# Mutations in an antibody Fv against a 4Fe-4S ferredoxin-type protein

The target is a 4Fe-4S ferredoxin-type domain-containing protein.

Target sequence: MAIKITDECINCGACEPECPNNAIYDAGAAWRFSDGTGLRGVIDFGEGNTLNAEETQAALSDDIYYIVPDKCTECVGFHDEPQCAAVCPVDCCVDDEDIRESEEELLAKKEWLHLGE

Starting Fv, with heavy chain (HC) and light chain (LC) each numbered sequentially: VH: EVQLVESGGGLVQPGGSLRLSCAASGFTLSSYLMNWVRQAPGKGLEWVGEIGKKADGSTTHYAESVKGRFTISRDDSKNSLYLQMNSLKTEDTAVYYCARAYQFQLLSQRGETSEAPWGQGTTVTVSS VL: DIVMTQTPLSLSVTPGQPASISCKSSQSLLMPFLINRLNWVLQKPGQSPQRLIYEASRRDSGVPDRFSGSGSGTDFTLKISRVEAEDVGVYYCMQTKDLTTFGQGTKLEIK

Predicted starting complex, target first:
């Protein structure tokens, strides 16, 4: 499952540098696929669904740090466990039950995020 | 809430023309890739063509069987999609549907719609 | 064009029994995020088509859990664990990776 940050977050920022994909952002910060990844230019998802990796996307939270699930691999292929959860002083980095991804899917996502690096 | 309603079908002779309309409600038509699909009597579904989102330049593509004869267009002020059919042939006899392409949602866009509605269809009969 | 091949083209099933429909594409339908651009569409008698499954395995809202989609790349399957009378109609697989193409359809009947 993807990792999310709960309302228990104290905005300490300890988790942000631990993410190998730069999936974690400060409250209110816009995010991009290109941040901390090999993704550049137009990403084509089919059926006319495209997105530029270098364009900013709206912040997912204005109040606390947030994790972009599209960039989260749960650290699979990098570490034995999610590093954001390991360093959080209030244990607010938890599984997101609404987003289920298998280990095989997370490894493929890692390869995709870092293609061309 | 989200609906597509086709109209403009009828009886026409070979070599004639018809213009089909698809009225959209509950969503902005120009924000989605839209399709025309047809079904000849007793046959399966056949893709006719598409028009892309306005943001992507409204690019059209057509099945080989209709290329050069059919034209897809959109009127944003009326939130309507059109299929202009020229040089009609008996094999163009079908029920014609408009359909909205599924819009991919990023995981970060939770709660967004994944609906892919189809209209009820309008019948075109090409017969002498 | 991507060719979609559906088998069987006709299926007669005793109520309560399972059904399985195969769909094969001439090219891989796999996109980023392991998304397969494969849908399953049902046309009930006298009705317009309605999508059942998108992204190969995701059920549309209101679709009973006895319907399941599986597969990736070029080989896809729609399964109905227990066929009911309301399941009659024609089932199409539909690819949306490169333009749109349909399988030939599988007519499901109750025997």
């Amino acid at each position: 499952m993807a990792i999310k940050i709960t309302d228990e977050c104290i905005n300490c920022g300890a988790c942000e540098p631990e993410c190998p994909n730069n999936a974690i952002y400060d409250a209110g910060a816009a995010w991009r696929f290109s941040d901390g990844t090999g993704l550049r230019g137009v990403i084509d998802f089919g059926e006319g669904n495209t997105l530029n990796a270098e364009e900013t996307q709206a912040a997912l939270s204005d109040d606390i740090y947030y994790i972009v699930p599209d960039k989260c691999t749960e650290c699979v292929g990098f570490h034995d466990e999610p590093q954001c959860a390991a360093v959080c002083p209030v244990d607010c980095c938890v599984d997101d039950e609404d987003i289920r991804e298998s280990e095989e899917e997370l490894l493929a996502k890692k390869e995709w995020l870092h293609l061309g690096e | 809430e989200v609906q597509l309603v086709e109209s403009g079908g009828g009886l026409v002779q070979p070599g004639g023309s018809l213009r089909l309309s698809c009225a959209a409600s509950g969503f902005t038509l120009s924000s989605y890739l839209m399709n025309w699909v047809r079904q000849a009597p007793g046959k399966g579904l056949e893709w006719v063509g598409e028009i892309g989102k306005k943001a992507d330049g409204s690019t059209t593509h057509y099945a080989e069987s209709v290329k050069g004869r059919f034209t897809i267009s959109r009127d944003d002020s009326k939130n309507s999609l059109y299929l202009q059919m020229n040089s009609l042939k008996t094999e163009d006899t079908a029920v014609y549907y408009c359909a909205r392409a599924y819009q991919f949602q990023l995981l970060s866009q939770r709660g967004e719609t994944s609906e892919a509605p189809w209209g009820q269809g309008t019948t075109v009969t090409v017969s002498s | 064009d991507i060719v979609m091949t559906q088998t069987p083209l006709s299926l007669s099933v005793t109520p309560g029994q399972p059904a399985s429909i195969s769909c094969k594409s001439s090219q891989s339908l796999l996109m980023p995020f392991l998304i397969n651009r494969l849908n399953w569409v049902l046309q009930k008698p006298g009705q317009s088509p309605q999508r059942l499954i998108y992204e190969a395995s995701r059920r549309d809202s209101g679709v009973p859990d006895r319907f399941s989609g599986s597969g990736s790349g070029t080989d896809f399957t729609l399964k109905i664990s227990r066929v009911e009378a309301e399941d009659v109609g024609v089932y199409y697989c539909m690819q949306t990776k490169d333009l749109t193409t349909f399988g030939q359809g599988t007519k499901l009947e109750i025997k």

All structures and binding effects described here are computed, not measured.

## LC R37M

LC Arg37, in CDR-L1, forms a salt bridge with target Glu47 and a hydrogen bond to the backbone of target Phe45. Compared with the starting sequence, R37M is predicted to be equivalent, and it is not retained. The methionine rests against target Gly46, and this packing may offset the lost polar contacts.

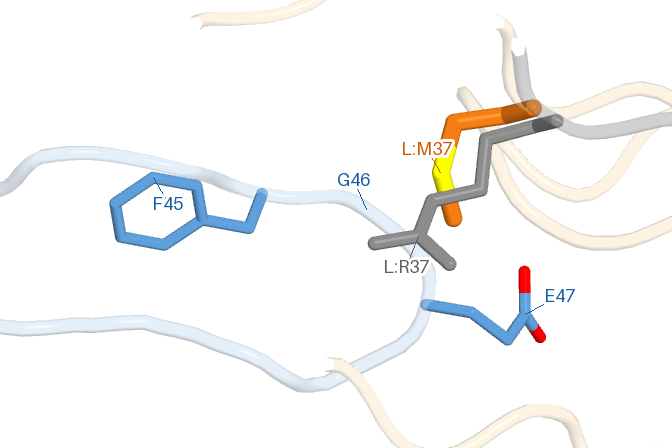
LC R37M, with the old side chain in gray, the new one in orange, and target Phe45, Gly46 and Glu47 in blue. Each close-up shows one of several predicted models, with close polar atoms joined by dashes; the text follows the consensus of the predictions, so the two can differ.

## HC L107N

HC Leu107, in CDR-H3, lies against target Pro69, Asp70 and Ile99, and its backbone hydrogen-bonds to that aspartate. Should L107N be adopted, the target is expected to be held more weakly, so leucine stays. The design cannot be placed reliably on the target. Asparagine is close to leucine in size but polar, which probably suits the proline and isoleucine surfaces poorly.

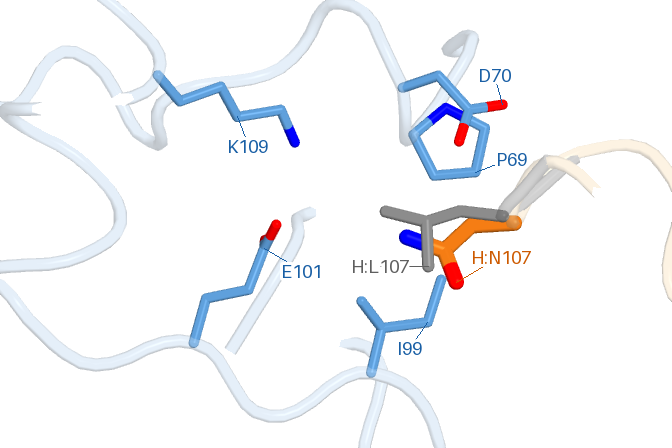
HC L107N with target Pro69, Asp70 and Ile99.

## HC L107D

This design puts aspartate in place of the same leucine, beside target Pro69, Asp70 and Ile99. With L107D in place, the Fv is predicted to bind worse, and the parent sequence is kept. No dependable binding geometry emerges. Loss of nonpolar packing could explain both substitutions, and here repulsion from target Asp70 may add to it.

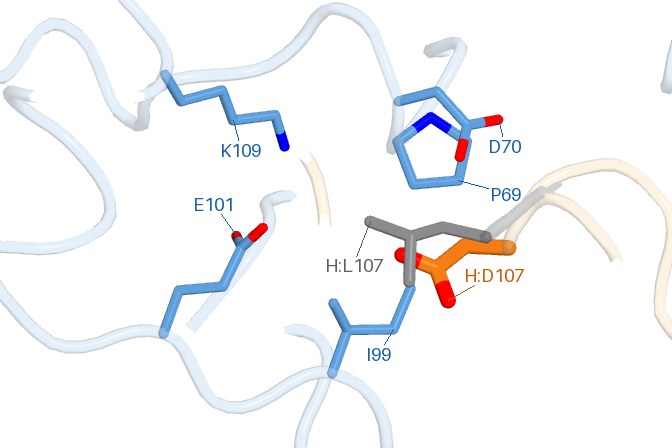
HC L107D with target Pro69, Asp70 and Ile99.

## LC T100I

LC Thr100, in CDR-L3, makes no persistent contact with the target. Carrying T100I, the Fv is predicted to bind better than the parent sequence, and the mutation is carried forward. The isoleucine has no consistent target partner either, so the contacts do not explain the gain. An indirect effect on the neighboring loops is possible.

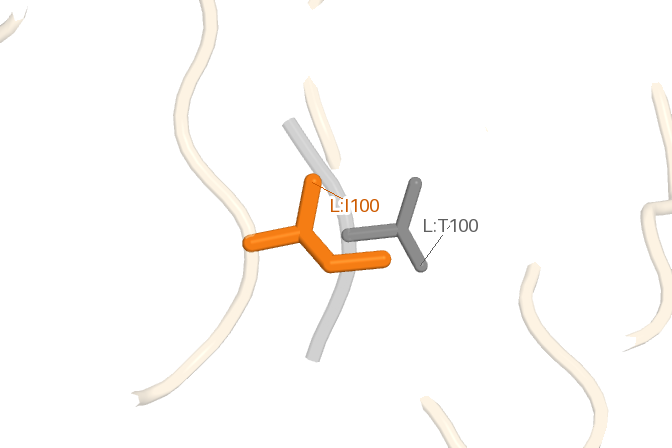
LC T100I, with no target residue near enough to be drawn.

## HC Y102F

In the new parent sequence, HC Tyr102 of CDR-H3 leans on target Glu47 and hydrogen-bonds through its backbone to target Asn49. Computed binding strength for Y102F seems level with that of the parent sequence, which keeps its tyrosine. The phenylalanine backbone bonds to target Glu47 and Asn49, suggesting that the main chain matters more here than the hydroxyl.

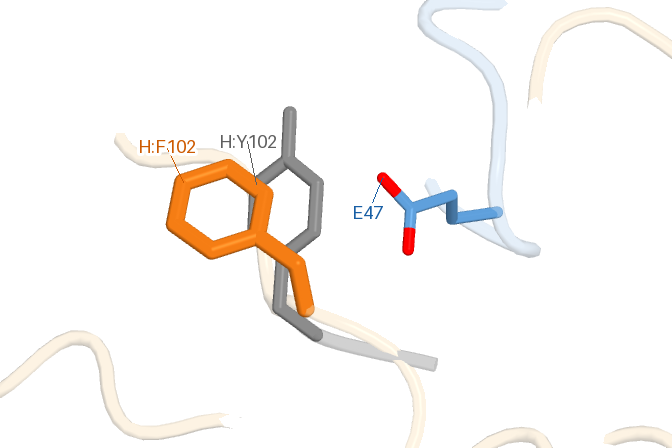
HC Y102F with target Glu47.

## HC S108E + LC L34G

HC Ser108, in CDR-H3, touches target Leu60 and Pro69 and hydrogen-bonds to target Asp70 through both backbone and side chain. LC Leu34, in CDR-L1, meets the helical target residues Glu105 and Ala108. Predicted affinity for S108E + L34G goes down, and neither mutation is kept. The modelled complex is too uncertain to assign contacts. Glutamate may repel target Asp70 and glycine removes a packing side chain, but this design cannot separate the effects.

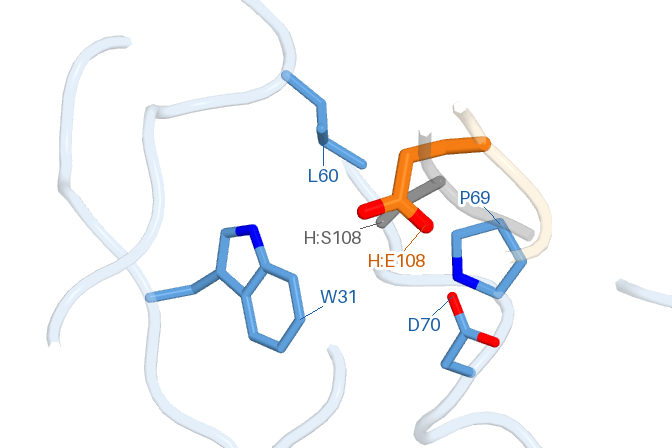
HC S108E with target Trp31, Leu60, Pro69 and Asp70.

## HC D56W

HC Asp56, in CDR-H2, only grazes target Gly48 and Thr50. Against the parent sequence, D56W is computed to be worse, and it is dropped. No trustworthy pose is obtained, so the cause is uncertain. The bulky indole may not fit at this edge of the interface.

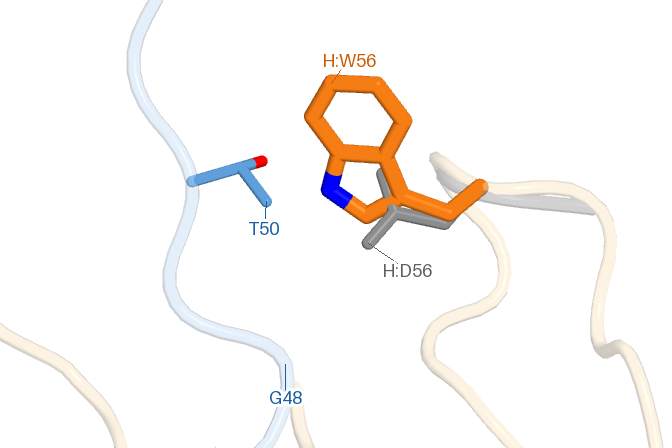
HC D56W laid onto the pose of the parent sequence, with target Gly48 and Thr50.

## LC P32A

LC Pro32, in CDR-L1, sits against target Trp112. If P32A is adopted, the target is expected to be held about as tightly as before, and the parent sequence stands. Alanine still reaches target Trp112 and also touches target Phe45.

Elsewhere, HC Lys53 shifts its hydrogen bond from the target Gly48 backbone to target Asn49, HC Leu33 leaves target Gly48, and HC Tyr102 loses its backbone bond to target Asn49. These changes appear to balance, and the proline ring seems dispensable.

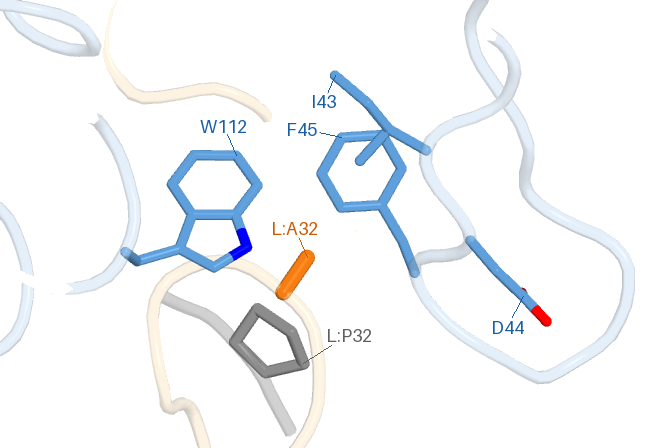
LC P32A with target Ile43, Asp44, Phe45 and Trp112.

## HC S108R

Arginine replaces the serine that hydrogen-bonds to target Asp70 next to target Leu60 and Pro69. With S108R in place, the modelled Fv binds the target worse, so serine is retained. The design has no well-defined bound position. A charge complementary to target Asp70 is apparently not enough, perhaps because the site has room only for a small side chain.

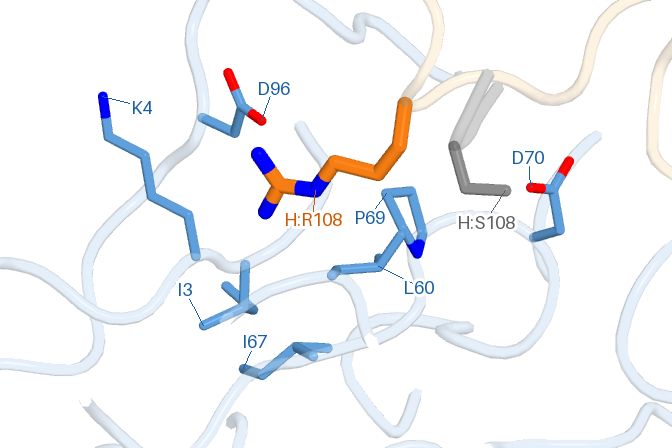
HC S108R with nearby target residues, including Leu60, Pro69, Asp70 and Asp96.

## HC D56Q + HC Q105L

HC Asp56 makes only glancing contact with target Gly48 and Thr50, while HC Gln105, in CDR-H3, has no stable target contact. Carrying D56Q + Q105L, the Fv is predicted to bind better than the parent sequence, and both mutations are carried forward.

HC Gln56 hydrogen-bonds to the backbone of target Gly48, whereas HC Leu105 has no regular partner on the target. LC Phe33 loses contact with target Lys109, and LC Leu34 with target Ala108. Glutamine is longer than aspartate, slimmer than tryptophan and able to donate hydrogen bonds, which may suit this edge. Neither mutation is tested alone, so the gain belongs to the pair.

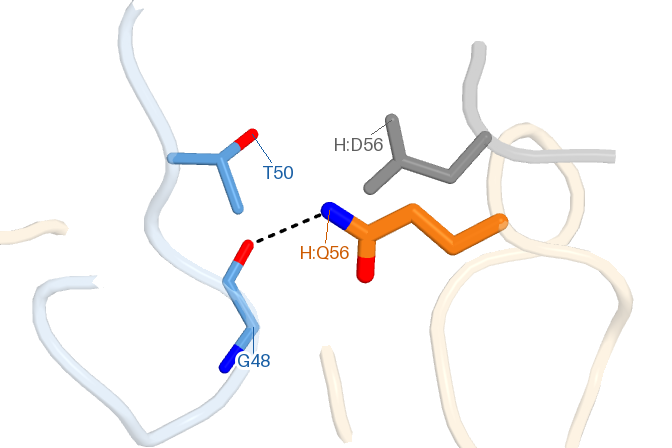
HC D56Q with target Gly48 and Thr50.

## HC S108E

Here S108E is made alone, removing the serine that contacts target Leu60, Pro69 and Asp70. Modelled binding strength seems far lower than for the parent sequence, and the mutation is rejected.

Glutamate still touches target Leu60 and Pro69, but the hydrogen bonds to target Asp70 disappear. HC Arg110 also loses its salt bridge with target Asp96, and HC Leu106 its contact with target Phe45, although LC Leu34 regains target Ala108. Since arginine is also unfavorable, size and the missing hydroxyl are the likely shared causes, with charge repulsion a possible further cost.

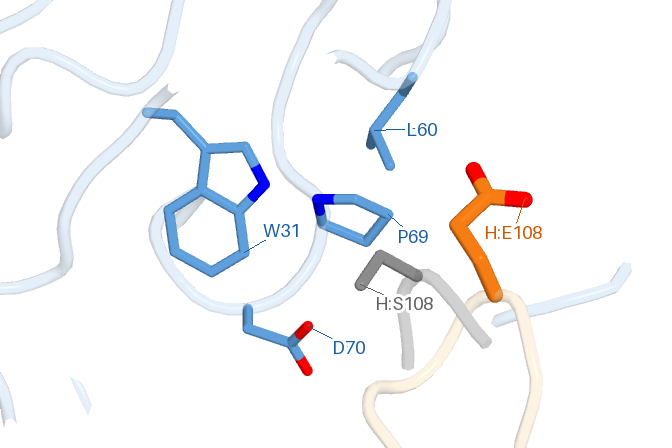
HC S108E with target Trp31, Leu60, Pro69 and Asp70.

## LC R37M

In the current parent sequence, LC Arg37 hydrogen-bonds to the backbone of target Phe45. Predicted affinity for the R37M design goes up, and the mutation is carried forward. Methionine now lies against both Gly46 and Glu47 of the target.

The same mutation is neutral in the starting sequence, where the arginine also forms a salt bridge with target Glu47. With that bridge already absent, the exchange plausibly gives up less and gains more packing.

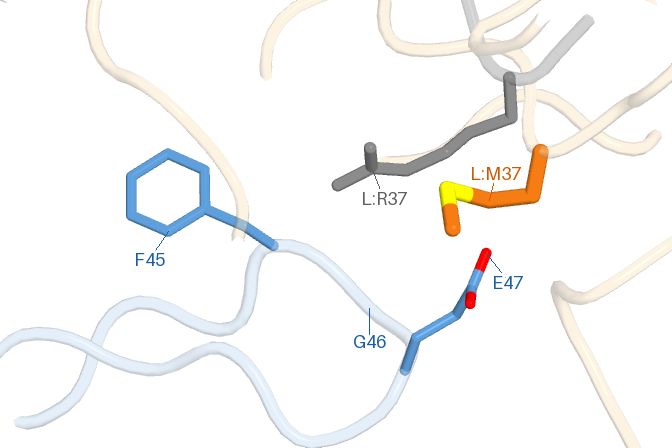
LC R37M with target Phe45, Gly46 and Glu47.

## LC M31V

LC Met31, in CDR-L1, lightly brushes target Asp44 and Gly46. Relative to the parent sequence, M31V is predicted to be far worse, and methionine stays. Valine contacts target Phe45, and LC Pro32 picks up target Ile43, so the contacts do not account for the large loss. One possibility is that a β-branched side chain disturbs the shape of CDR-L1.

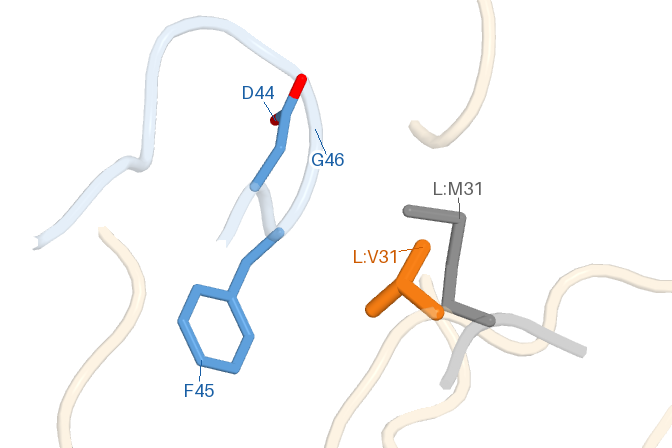
LC M31V with target Asp44, Phe45 and Gly46.

## HC R110Y

HC Arg110, in CDR-H3, forms a salt bridge with target Asp96 and rests on target Ile99. Should R110Y be adopted, a weaker hold on the target is predicted, so arginine is kept. Tyrosine touches target Asp98 instead. LC Met31 and LC Ile35 gain contact with target Phe45, while target Glu47 loses its packing with LC Met37 and its hydrogen bond with LC Thr96. A neutral ring probably cannot replace a positive charge beside this acidic loop.

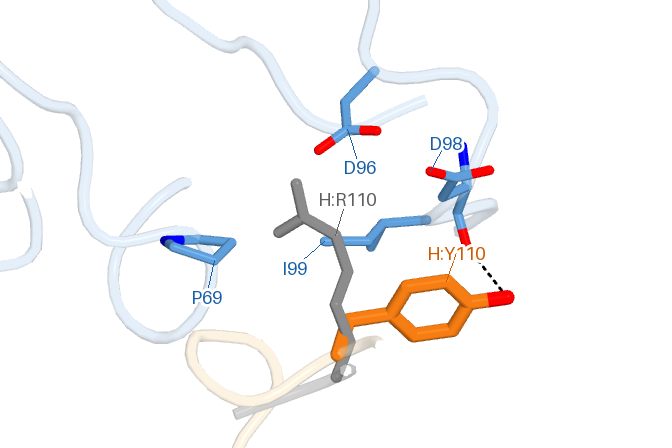
HC R110Y with target Pro69, Asp96, Asp98 and Ile99.

## HC F104V

HC Phe104, in CDR-H3, fits against target Phe45 and Asn49, and its backbone hydrogen-bonds to the latter. With F104V in place, the Fv is expected to bind worse, and the mutation is not retained. Valine keeps these partners, and LC Met31 and LC Pro32 gain contacts around target Phe45. However, HC Leu106 loses target Trp31 and Asp70, which suggests that the larger ring helps position the rest of the loop.

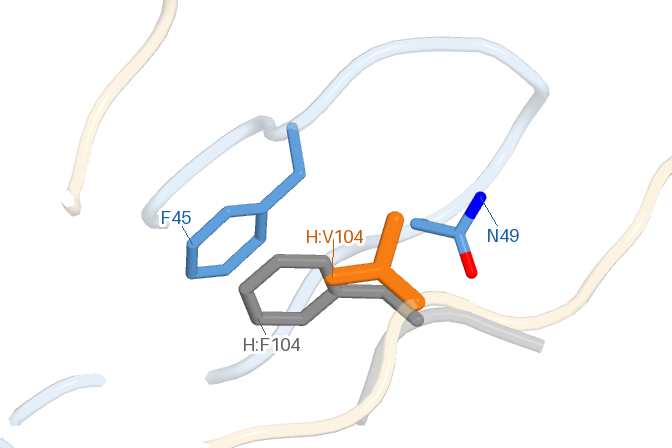
HC F104V with target Phe45 and Asn49.

## HC L106V

HC Leu106, in CDR-H3, nestles against target Trp31, Phe33 and Asp70. Carrying L106V, the Fv is predicted to bind far worse than the parent sequence, which remains unchanged. No reliable arrangement of the complex is found. Valine is also hydrophobic, but it is shorter and branches nearer the backbone, so it may fail to reach the target's aromatic rings.

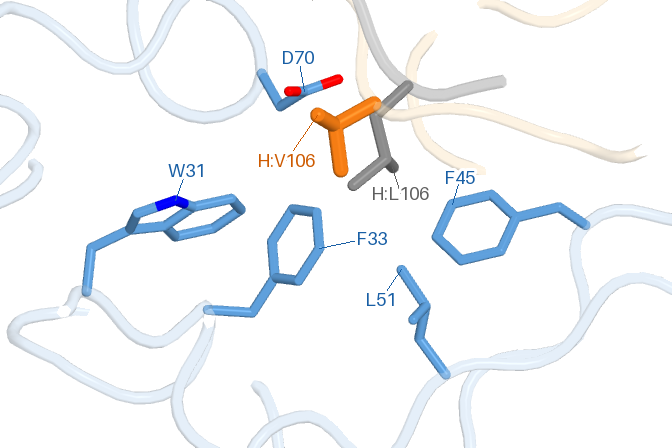
HC L106V with target Trp31, Phe33, Phe45, Leu51 and Asp70.

## HC D56Q + HC Q105L + LC R37M + LC T100I

The best design overall combines these four retained mutations. It is predicted to bind far better than the starting Fv, and its interface is modelled with confidence.

Final sequence: VH: EVQLVESGGGLVQPGGSLRLSCAASGFTLSSYLMNWVRQAPGKGLEWVGEIGKKAQGSTTHYAESVKGRFTISRDDSKNSLYLQMNSLKTEDTAVYYCARAYQFLLLSQRGETSEAPWGQGTTVTVSS VL: DIVMTQTPLSLSVTPGQPASISCKSSQSLLMPFLINMLNWVLQKPGQSPQRLIYEASRRDSGVPDRFSGSGSGTDFTLKISRVEAEDVGVYYCMQTKDLITFGQGTKLEIK

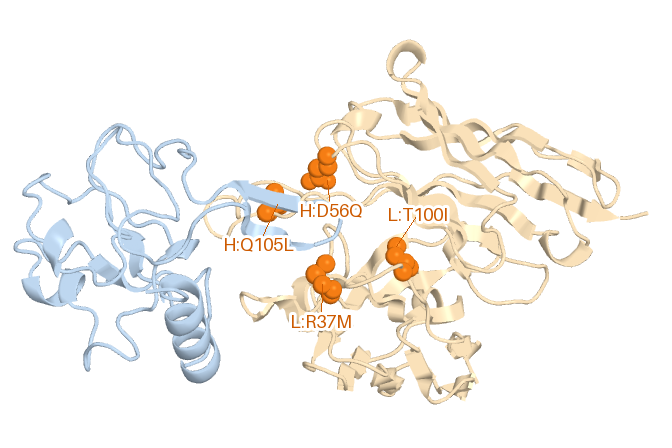
The whole final complex, with the target in pale blue, the Fv in pale orange and the mutated side chains as orange spheres.

The predictions favor an interface carried by CDR-H3. Its hydrophobic side chains are HC Phe104 against target Phe45, HC Leu106 against target Trp31 and Phe33, and HC Leu107 against target Pro69 and Ile99. Its polar anchors are the small HC Ser108, hydrogen-bonded to target Asp70, and the positive HC Arg110, paired with target Asp96.

Around this core, the predictions favor methionine at LC 37 beside target Gly46 and Glu47, at least with the other retained mutations present. They also favor HC Gln56, which bonds to target Gly48 and Thr50 in the final model, together with HC Leu105, as well as LC Ile100, whose role is unexplained. HC 102 tolerates phenylalanine, and LC 32 tolerates alanine.

The changes predicted to weaken binding, and so to be avoided, are valine at HC 104, HC 106 or LC 31, polar or acidic residues at HC 107, long charged side chains at HC 108, tyrosine in place of the charge at HC 110, and tryptophan at HC 56.